The starting design is an 85-residue helical minibinder that lays its first two helices against a nucleotidyltransferase domain-containing protein from a Chloroflexota bacterium. All structures and binding outcomes here are computer predictions, not measurements.

Target: MKRHLSAIGSGDSGEVTVPVLPTATLQRFRRIFAAYPELNKVVLYGSRATGKAKPRSDIDLATIGIVDDYRLGRLALDLEDMPIPQKCDLTAYESIRYAPFKRHIDNFGITIYERGDLSRFTPSA

Starting binder: VRRRRREEEELSEEELYKQAQRFRKQLKRFLRERGLRFGDRNRLLNRAFRYFTKYLERNGRSRDAYARALEMFLRKLRRERRRRQ

The predicted pose of the binder on its target:
Amino acid sequence: MKRHLSAIGSGDSGEVTVPVLPTATLQRFRRIFAAYPELNKVVLYGSRATGKAKPRSDIDLATIGIVDDYRLGRLALDLEDMPIPQKCDLTAYESIRYAPFKRHIDNFGITIYERGDLSRFTPSA
Amino acid sequence: VRRRRREEEELSEEELYKQAQRFRKQLKRFLRERGLRFGDRNRLLNRAFRYFTKYLERNGRSRDAYARALEMFLRKLRRERRRRQ
Repeated sequence: MKRHLSAIGSGDSGEVTVPVLPTATLQRFRRIFAAYPELNKVVLYGSRATGKAKPRSDIDLATIGIVDDYRLGRLALDLEDMPIPQKCDLTAYESIRYAPFKRHIDNFGITIYERGDLSRFTPSA
Repeated sequence: VRRRRREEEELSEEELYKQAQRFRKQLKRFLRERGLRFGDRNRLLNRAFRYFTKYLERNGRSRDAYARALEMFLRKLRRERRRRQ
């Protein structure tokens, strides 16, 4: 029933896992995020974090560290330029005031990037 | 200061989250169809999201409150005021 957070790449045969996102997509994210020194953490939330995503579902991301709306908009633009079929939705975690929305991220969010952390994958929970 | 009102139908916390997500999706579609630059879309989306959730905090947790918040924000946006930056 529940899925492991793991990689199911055709080239990754040493460990059978079901990734939240394709490895190539996560690597592209990492490169883009690293260009933003103020970006401390990115959390995946929504249907992809809860295991209910369809292939075309958006990639819902919350950032920690970017306080400038124009910088967040620039990051959103960089993500939009990625050669992937999904759309990314980007919001600043610090700007979320609506408790049901914030608690969803807190309870089901999966950290996909953290500055200074080189772990392959660090799932929430 | 407005008092929150209970609607006929009480929504769970998960449903309140889904309602907010539906609002974001609808607004994203609207901004996309208007041809705004990507940077402007993200700023407007996040401003609308803050406005919507403030409205829900003040006016209850109903589908009607959601619809009114979206309409009010879109009307405000259409009145233009876009003074570019």

On helix 1, the binder's Leu16, Tyr17 and Ala20 cover the target's Tyr98, Pro100, Phe101 and His104, while its Arg24 and Lys28 form salt bridges to the target's Asp58 and Asp89. Helix 2 runs from the target's Ala76 region to Tyr98. Each variant below is compared with the parent, the best design up to that point.

## Variant 1

Predicted binding verdict, Arg32Trp/Asn46Met in the binder: worsened. Methionine rests against the target's Ser95 but loses asparagine's hydrogen bond to the target's Thr91, a plausible cost. Position 32 only grazes the target with either side chain. The parent stays.

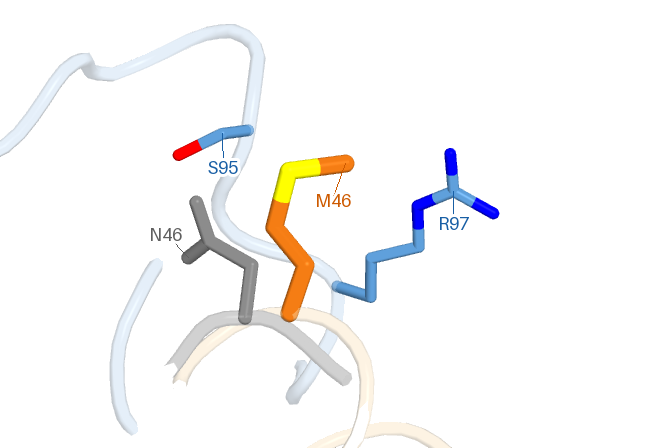
Asn46Met near the target's Ser95 and Arg97, with the old binder overlaid on the new pose (old side chain gray, new orange, target blue). These views use one predicted model apiece and draw its polar contacts as dashes; the text counts only contacts that most of the models share.

## Variant 2

Once Tyr17Phe/Phe52Leu is introduced, the binder is predicted to bind more tightly. Phe17 keeps the target's Phe101 and His104 and adds Tyr45 and Gly46, perhaps settling better without a hydroxyl to accommodate. Position 52 has no consistent contact either way, but the binder's Tyr66 now hydrogen-bonds to the target's Tyr98. This becomes the parent.

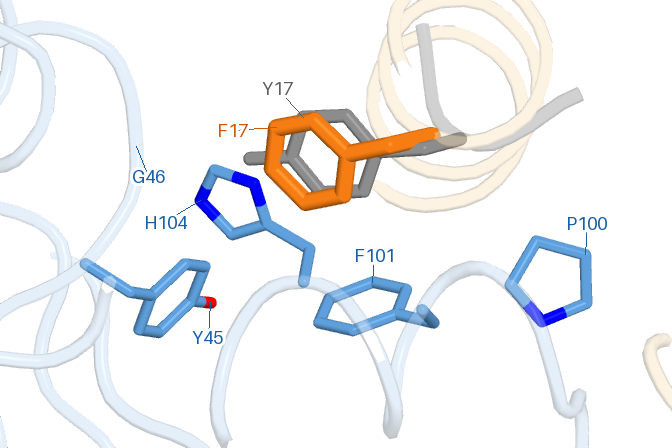
Tyr17Phe among the target's Tyr45, Gly46, Phe101 and His104.

## Variant 3

Ala20Glu/Phe49Trp scores as a large predicted loss. Both positions still touch the target's Tyr98, and Trp49 adds Phe101, so no missing contact explains it. Crowding, or a carboxylate pressed against an aromatic surface, may be responsible. Neither replacement is kept.

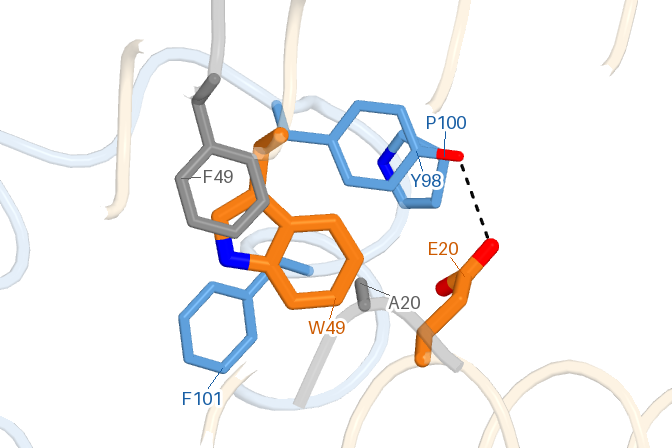
Ala20Glu/Phe49Trp beside the target's Tyr98, Pro100 and Phe101.

## Variant 4

The predicted verdict on Asn46Gln/Thr53Ile is improved binding. The longer Gln46 turns a glancing contact with the target's Ser95 into a hydrogen bond. Ile53 lies against the target's Arg97 and Tyr98, where threonine only brushed Tyr98. Either could help, and both carry forward.

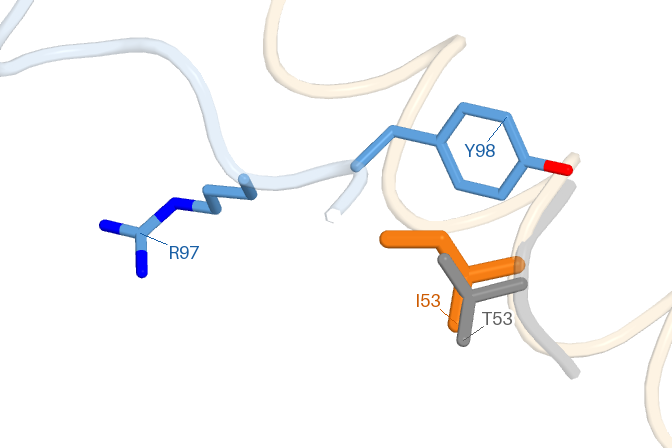
Thr53Ile with the target's Arg97 and Tyr98.

## Variant 5

With Glu13Gln/Gln21Trp, the model expects a weaker binder. The salt bridge from position 13 to the target's Arg103 becomes a neutral hydrogen bond. Trp21 gains a hydrogen bond to the target's Asp60, though its bulk may fit poorly there. The parent stands.

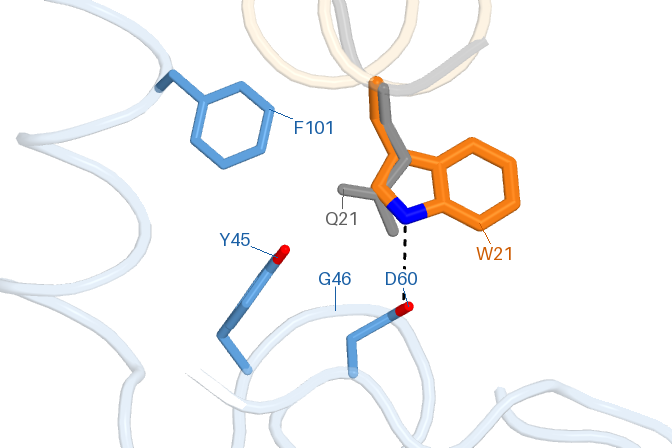
Gln21Trp near the target's Tyr45, Asp60 and Phe101.

## Variant 6

Leu16His/Phe17Gln comes out as a large predicted loss. The binder adopts a different pose: position 16 leaves the target's Pro100 for Tyr70, and Gln17 holds none of the ring's contacts. Making both hydrophobic residues polar probably removes an anchor, and the variant is dropped.

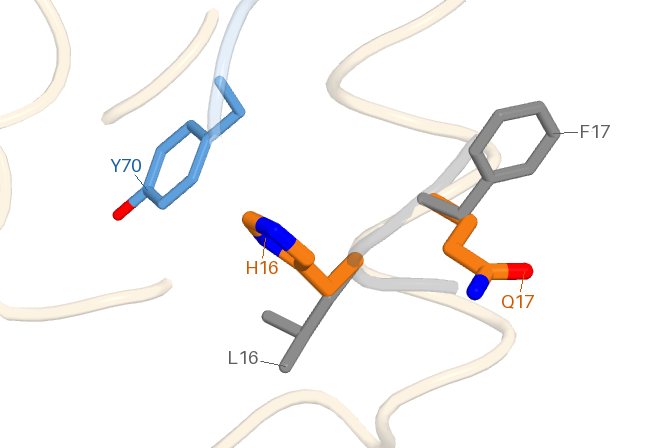
Leu16His/Phe17Gln and the target's Tyr70, with the old binder overlaid on the new pose.

## Variant 7

Predicted binding for Glu13Gly/Phe49Ile: much worse. The parent's Glu13 pairs with the target's Arg103, and its Phe49 meets the target's Tyr98 and Phe101. The variant cannot be placed reliably, so its contacts offer no explanation. The parent remains.

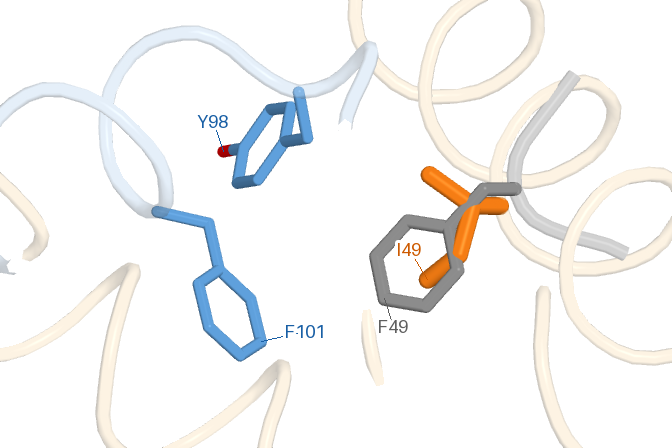
Phe49Ile by the target's Tyr98 and Phe101, with the variant overlaid on the earlier pose.

## Variant 8

Once Glu13Pro/Phe49Glu/Arg50Asp is in place, predicted binding tightens. Glu49 trades the target's Phe101 for a position along its Ile96, Arg97 and Tyr98, hydrogen-bonding to the backbone of the last two. Asp50 replaces a like-charge encounter with the target's Arg97 by a salt bridge.

These gains plausibly outweigh Pro13 giving up the target's Arg103, so that salt bridge looks dispensable. All three replacements enter the parent.

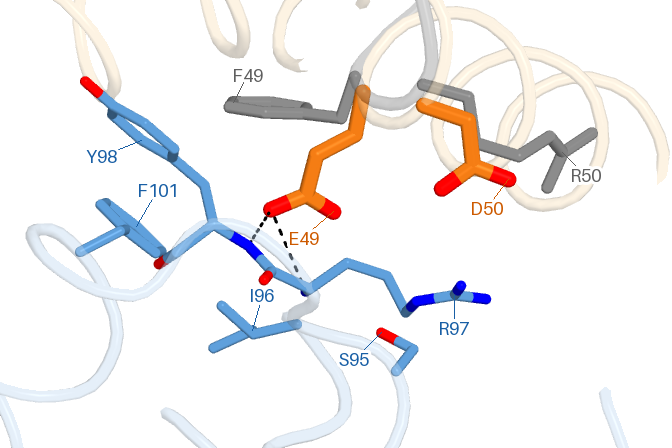
Phe49Glu/Arg50Asp along the target's Ile96, Arg97 and Tyr98.

## Variant 9

Asp40Glu/Asn42Ser scores as neutral in the prediction. Position 40 stays off the interface, and Ser42 preserves asparagine's hydrogen bond to the target's Asp69, suggesting either small donor will do. The parent is unchanged.

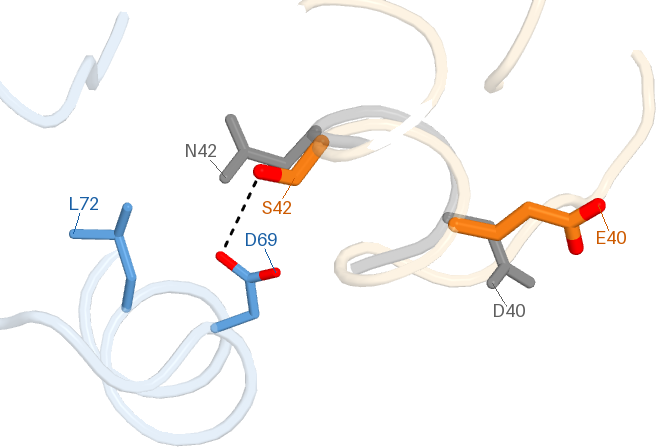
Asp40Glu/Asn42Ser with the target's Asp69 and Leu72.

## Variant 10

The computed verdict on Gln21Lys/Gly39Glu is steady binding. Lys21 turns a hydrogen bond with the target's Asp60 into a salt bridge. Glu39 settles against the target's Asp69 and Tyr70, while the binder's Arg43 loses its bridge to Asp69. The effects may cancel, and neither replacement is adopted.

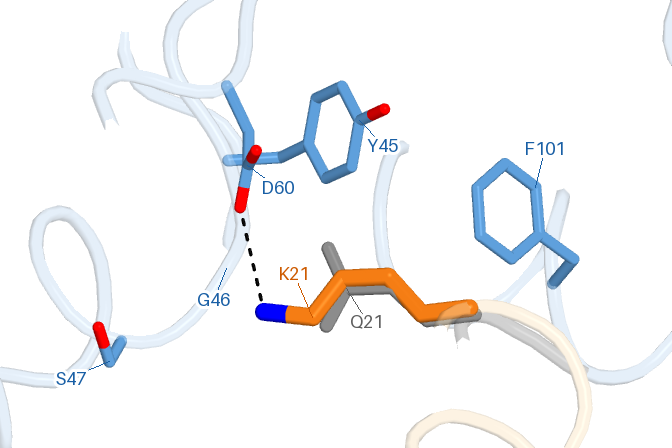
Gln21Lys near the target's Asp60 and Phe101.

## Variant 11

With Leu16Gln/Gln21Lys/Lys28Arg, predicted binding weakens. Gln16 still touches the target's Pro100, but a polar amide probably suits that ring less than leucine does. Lys21 pairs with the target's Asp60 but leaves Phe101. Arg28 keeps the bridge to the target's Asp89 while losing a hydrogen bond to the Leu90 backbone. The parent stays.

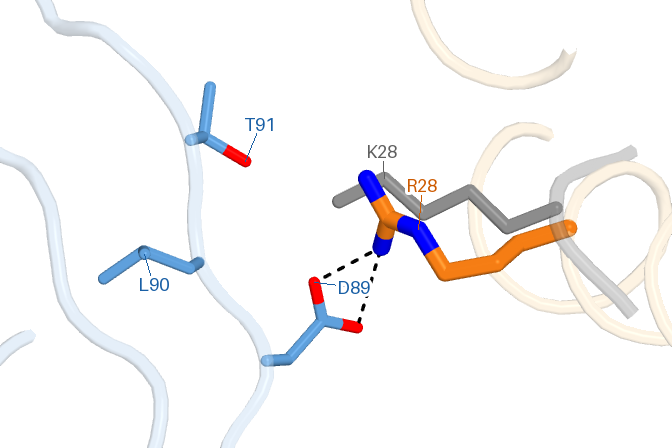
Lys28Arg beside the target's Asp89, Leu90 and Thr91.

## Variant 12

Phe38His/Tyr66Val registers a large predicted loss. Phe38 covers the target's Leu72, Gly73 and Ala76, whereas the smaller, more polar histidine reaches only Gly73. Val66 loses both ring contact and hydrogen bond with the target's Tyr98. Either loss could matter, and both aromatics are retained.

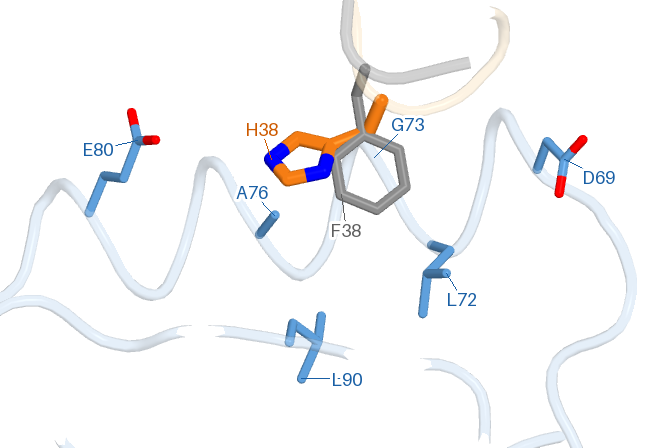
Phe38His facing the target's Leu72, Gly73 and Ala76.

## Variant 13

Predicted verdict for Ala20Leu/Lys25His: much worse. His25, shorter and mostly uncharged, loses lysine's salt bridges to the target's Asp58 and Asp60. Leu20 touches the same target rings as alanine, Tyr98 and Phe101, but may wedge the surfaces apart, since the binder's Gln21 and Glu49 also lose contact with them. The parent holds.

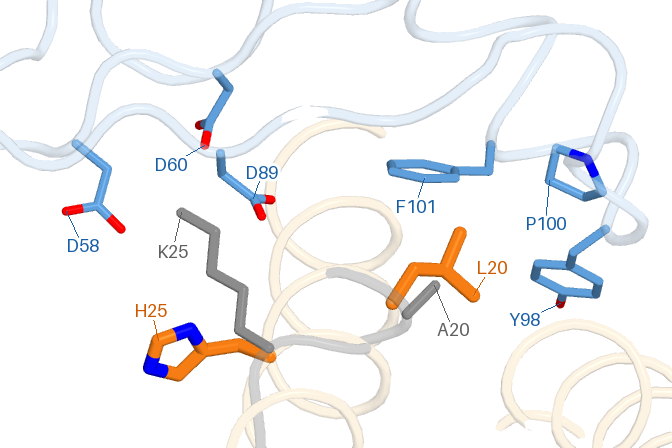
Ala20Leu/Lys25His with the target's Asp58, Asp60, Tyr98 and Phe101.

## Variant 14

Given Lys28Arg/Gly39Glu, the binder is predicted to be neither tighter nor weaker, so the parent stays. Arg28 maintains the bridge to the target's Asp89 without the Leu90 backbone bond. Glu39 again meets the target's Asp69 as the binder's Arg43 lets go. With Lys21 and Arg28 each tolerated in a neutral variant, Leu16Gln is the likeliest cause of variant 11's decline.

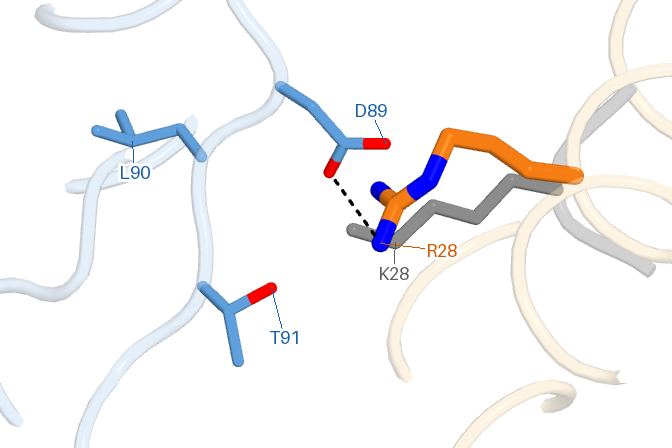
Lys28Arg with the target's Asp89, Leu90 and Thr91.

## Variant 15

Ile53Val/Arg61Leu scores as neutral for predicted binding. Valine only skims the target's Arg97 and Tyr98, but the binder's Leu52 now meets Tyr98, possibly compensating. Position 61, in a loop, is peripheral with either side chain. Neither replacement carries forward.

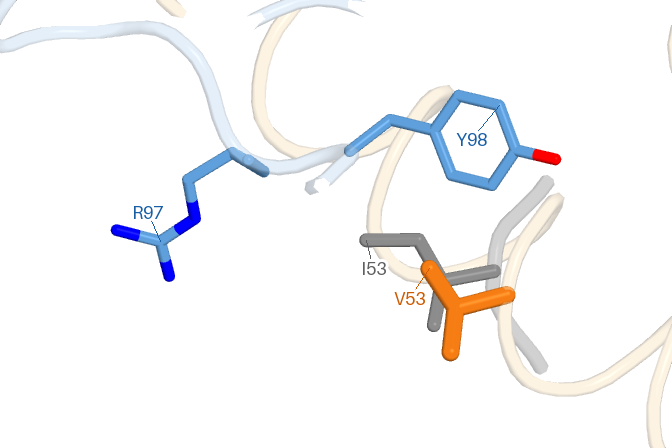
Ile53Val next to the target's Arg97 and Tyr98.

## Variant 16

The modelled verdict on Phe17Thr/Glu49Trp is much worse binding. Thr17 loses the target's Gly46 and offers less surface to its aromatic neighbors. Trp49 adds the target's Phe101 and a hydrogen bond to the Ser95 backbone, but gives up those to Arg97 and Tyr98. New contacts evidently need not make up for old ones. The parent remains.

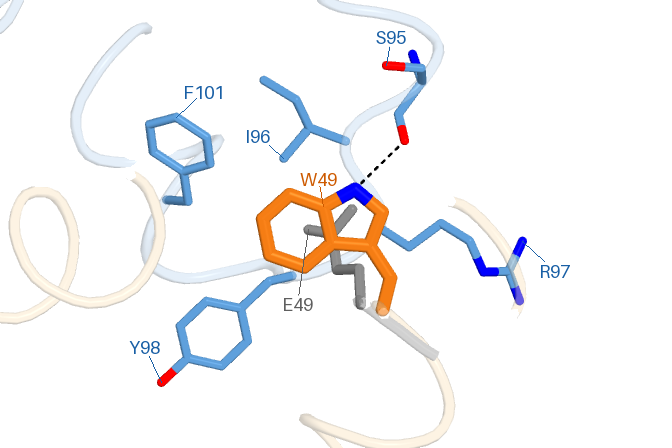
Glu49Trp along the target's Ser95 to Tyr98 and Phe101.

## Variant 17

Once Phe17Ile/Glu49Pro is introduced, the binder is predicted to be far weaker. No dependable pose emerges, so contacts cannot say why. Proline cannot make glutamate's hydrogen bonds to the target backbone and may kink helix 2, while isoleucine lacks phenylalanine's flat face. Both are discarded.

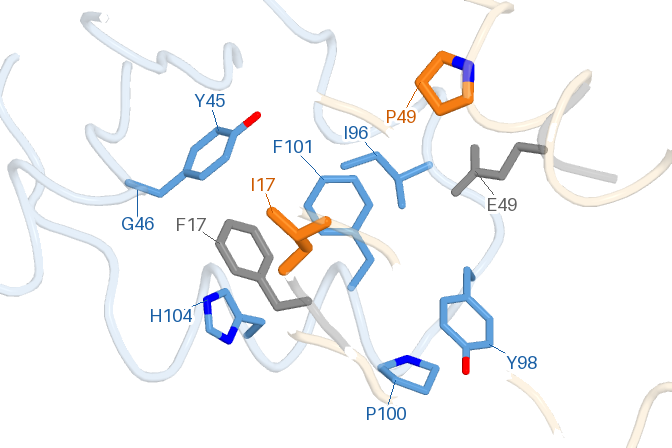
Phe17Ile/Glu49Pro with the target's Tyr45, Ile96, Tyr98, Phe101 and His104.

## Variant 18

Phe17Val/Arg24Asn scores as a large predicted loss. Val17 reaches only the target's His104, losing Tyr45, Gly46 and Phe101. Asn24 drops arginine's hydrogen bond to the target's Thr91 and scarcely meets Phe101. Both side chains look too short, and the parent is kept.

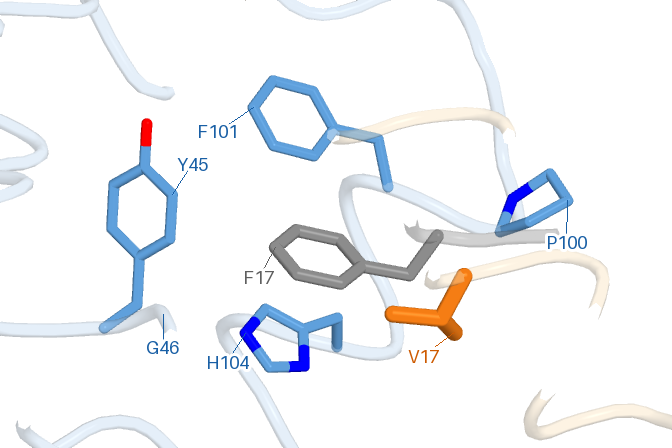
Phe17Val among the target's Tyr45, Gly46, Phe101 and His104.

## Variant 19

Predicted binding with Phe17Leu/Arg61Met/Tyr66Phe: much worse. Leu17 keeps the target's Phe101 and His104 but misses Tyr45 and Gly46. Phe66, lacking a hydroxyl, loses the hydrogen bond to the target's Tyr98 and most of that contact. Position 61 remains marginal, so the other two are likelier causes. The parent stays.

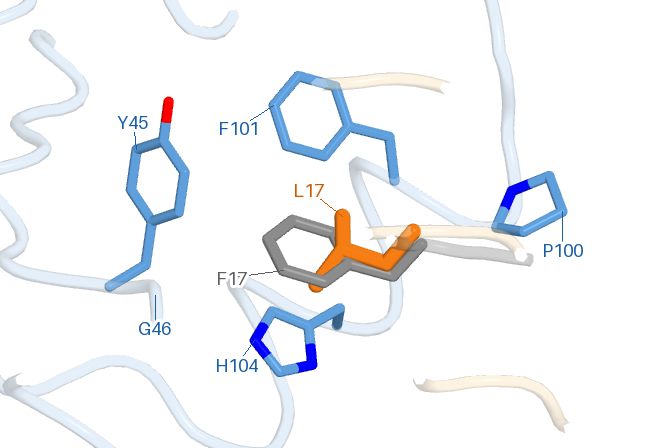
Phe17Leu among the target's Tyr45, Gly46, Phe101 and His104.

## The resulting design

The best design is variant 8, which adds Glu13Pro/Tyr17Phe/Asn46Gln/Phe49Glu/Arg50Asp/Phe52Leu/Thr53Ile to the start. It is predicted to bind far better than the starting design, with a confidently modelled interface.

Final binder: VRRRRREEEELSPEELFKQAQRFRKQLKRFLRERGLRFGDRNRLLQRAEDYLIKYLERNGRSRDAYARALEMFLRKLRRERRRRQ

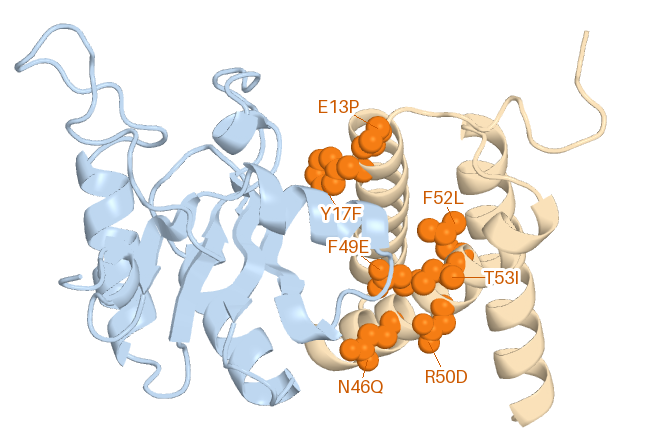
The final complex, target pale blue and binder pale orange, with side chains that differ from the start as orange spheres.

## What this target wants

Replacements always came in groups, so single-position preferences are inferences. The predictions favor phenylalanine at binder position 17, spanning the target's Tyr45, Gly46, Phe101 and His104, flanked by hydrophobic Leu16 and small Ala20. They also favor the binder's Phe38 over the target's Leu72 to Ala76, and its Tyr66 and a hydrophobic residue at 53 against the target's Tyr98.

Charge preferences differ by region. The target's Asp58, Asp60 and Asp89 suit positive residues at binder positions 25 and 28, with a long Arg24 reaching the target's Thr91. The target's loop around Arg97 suits the binder's acidic Glu49 and Asp50, which engage its backbone and its charge respectively.

Binder positions 39, 40, 42 and 61 appear tolerant of the changes tried. The predictions argue against smaller or nonaromatic residues at 17, polar ones at 16, larger ones at 20, tryptophan at 21 or 49, and removing the aromatic contacts at 38 and 66 or the charge at 25.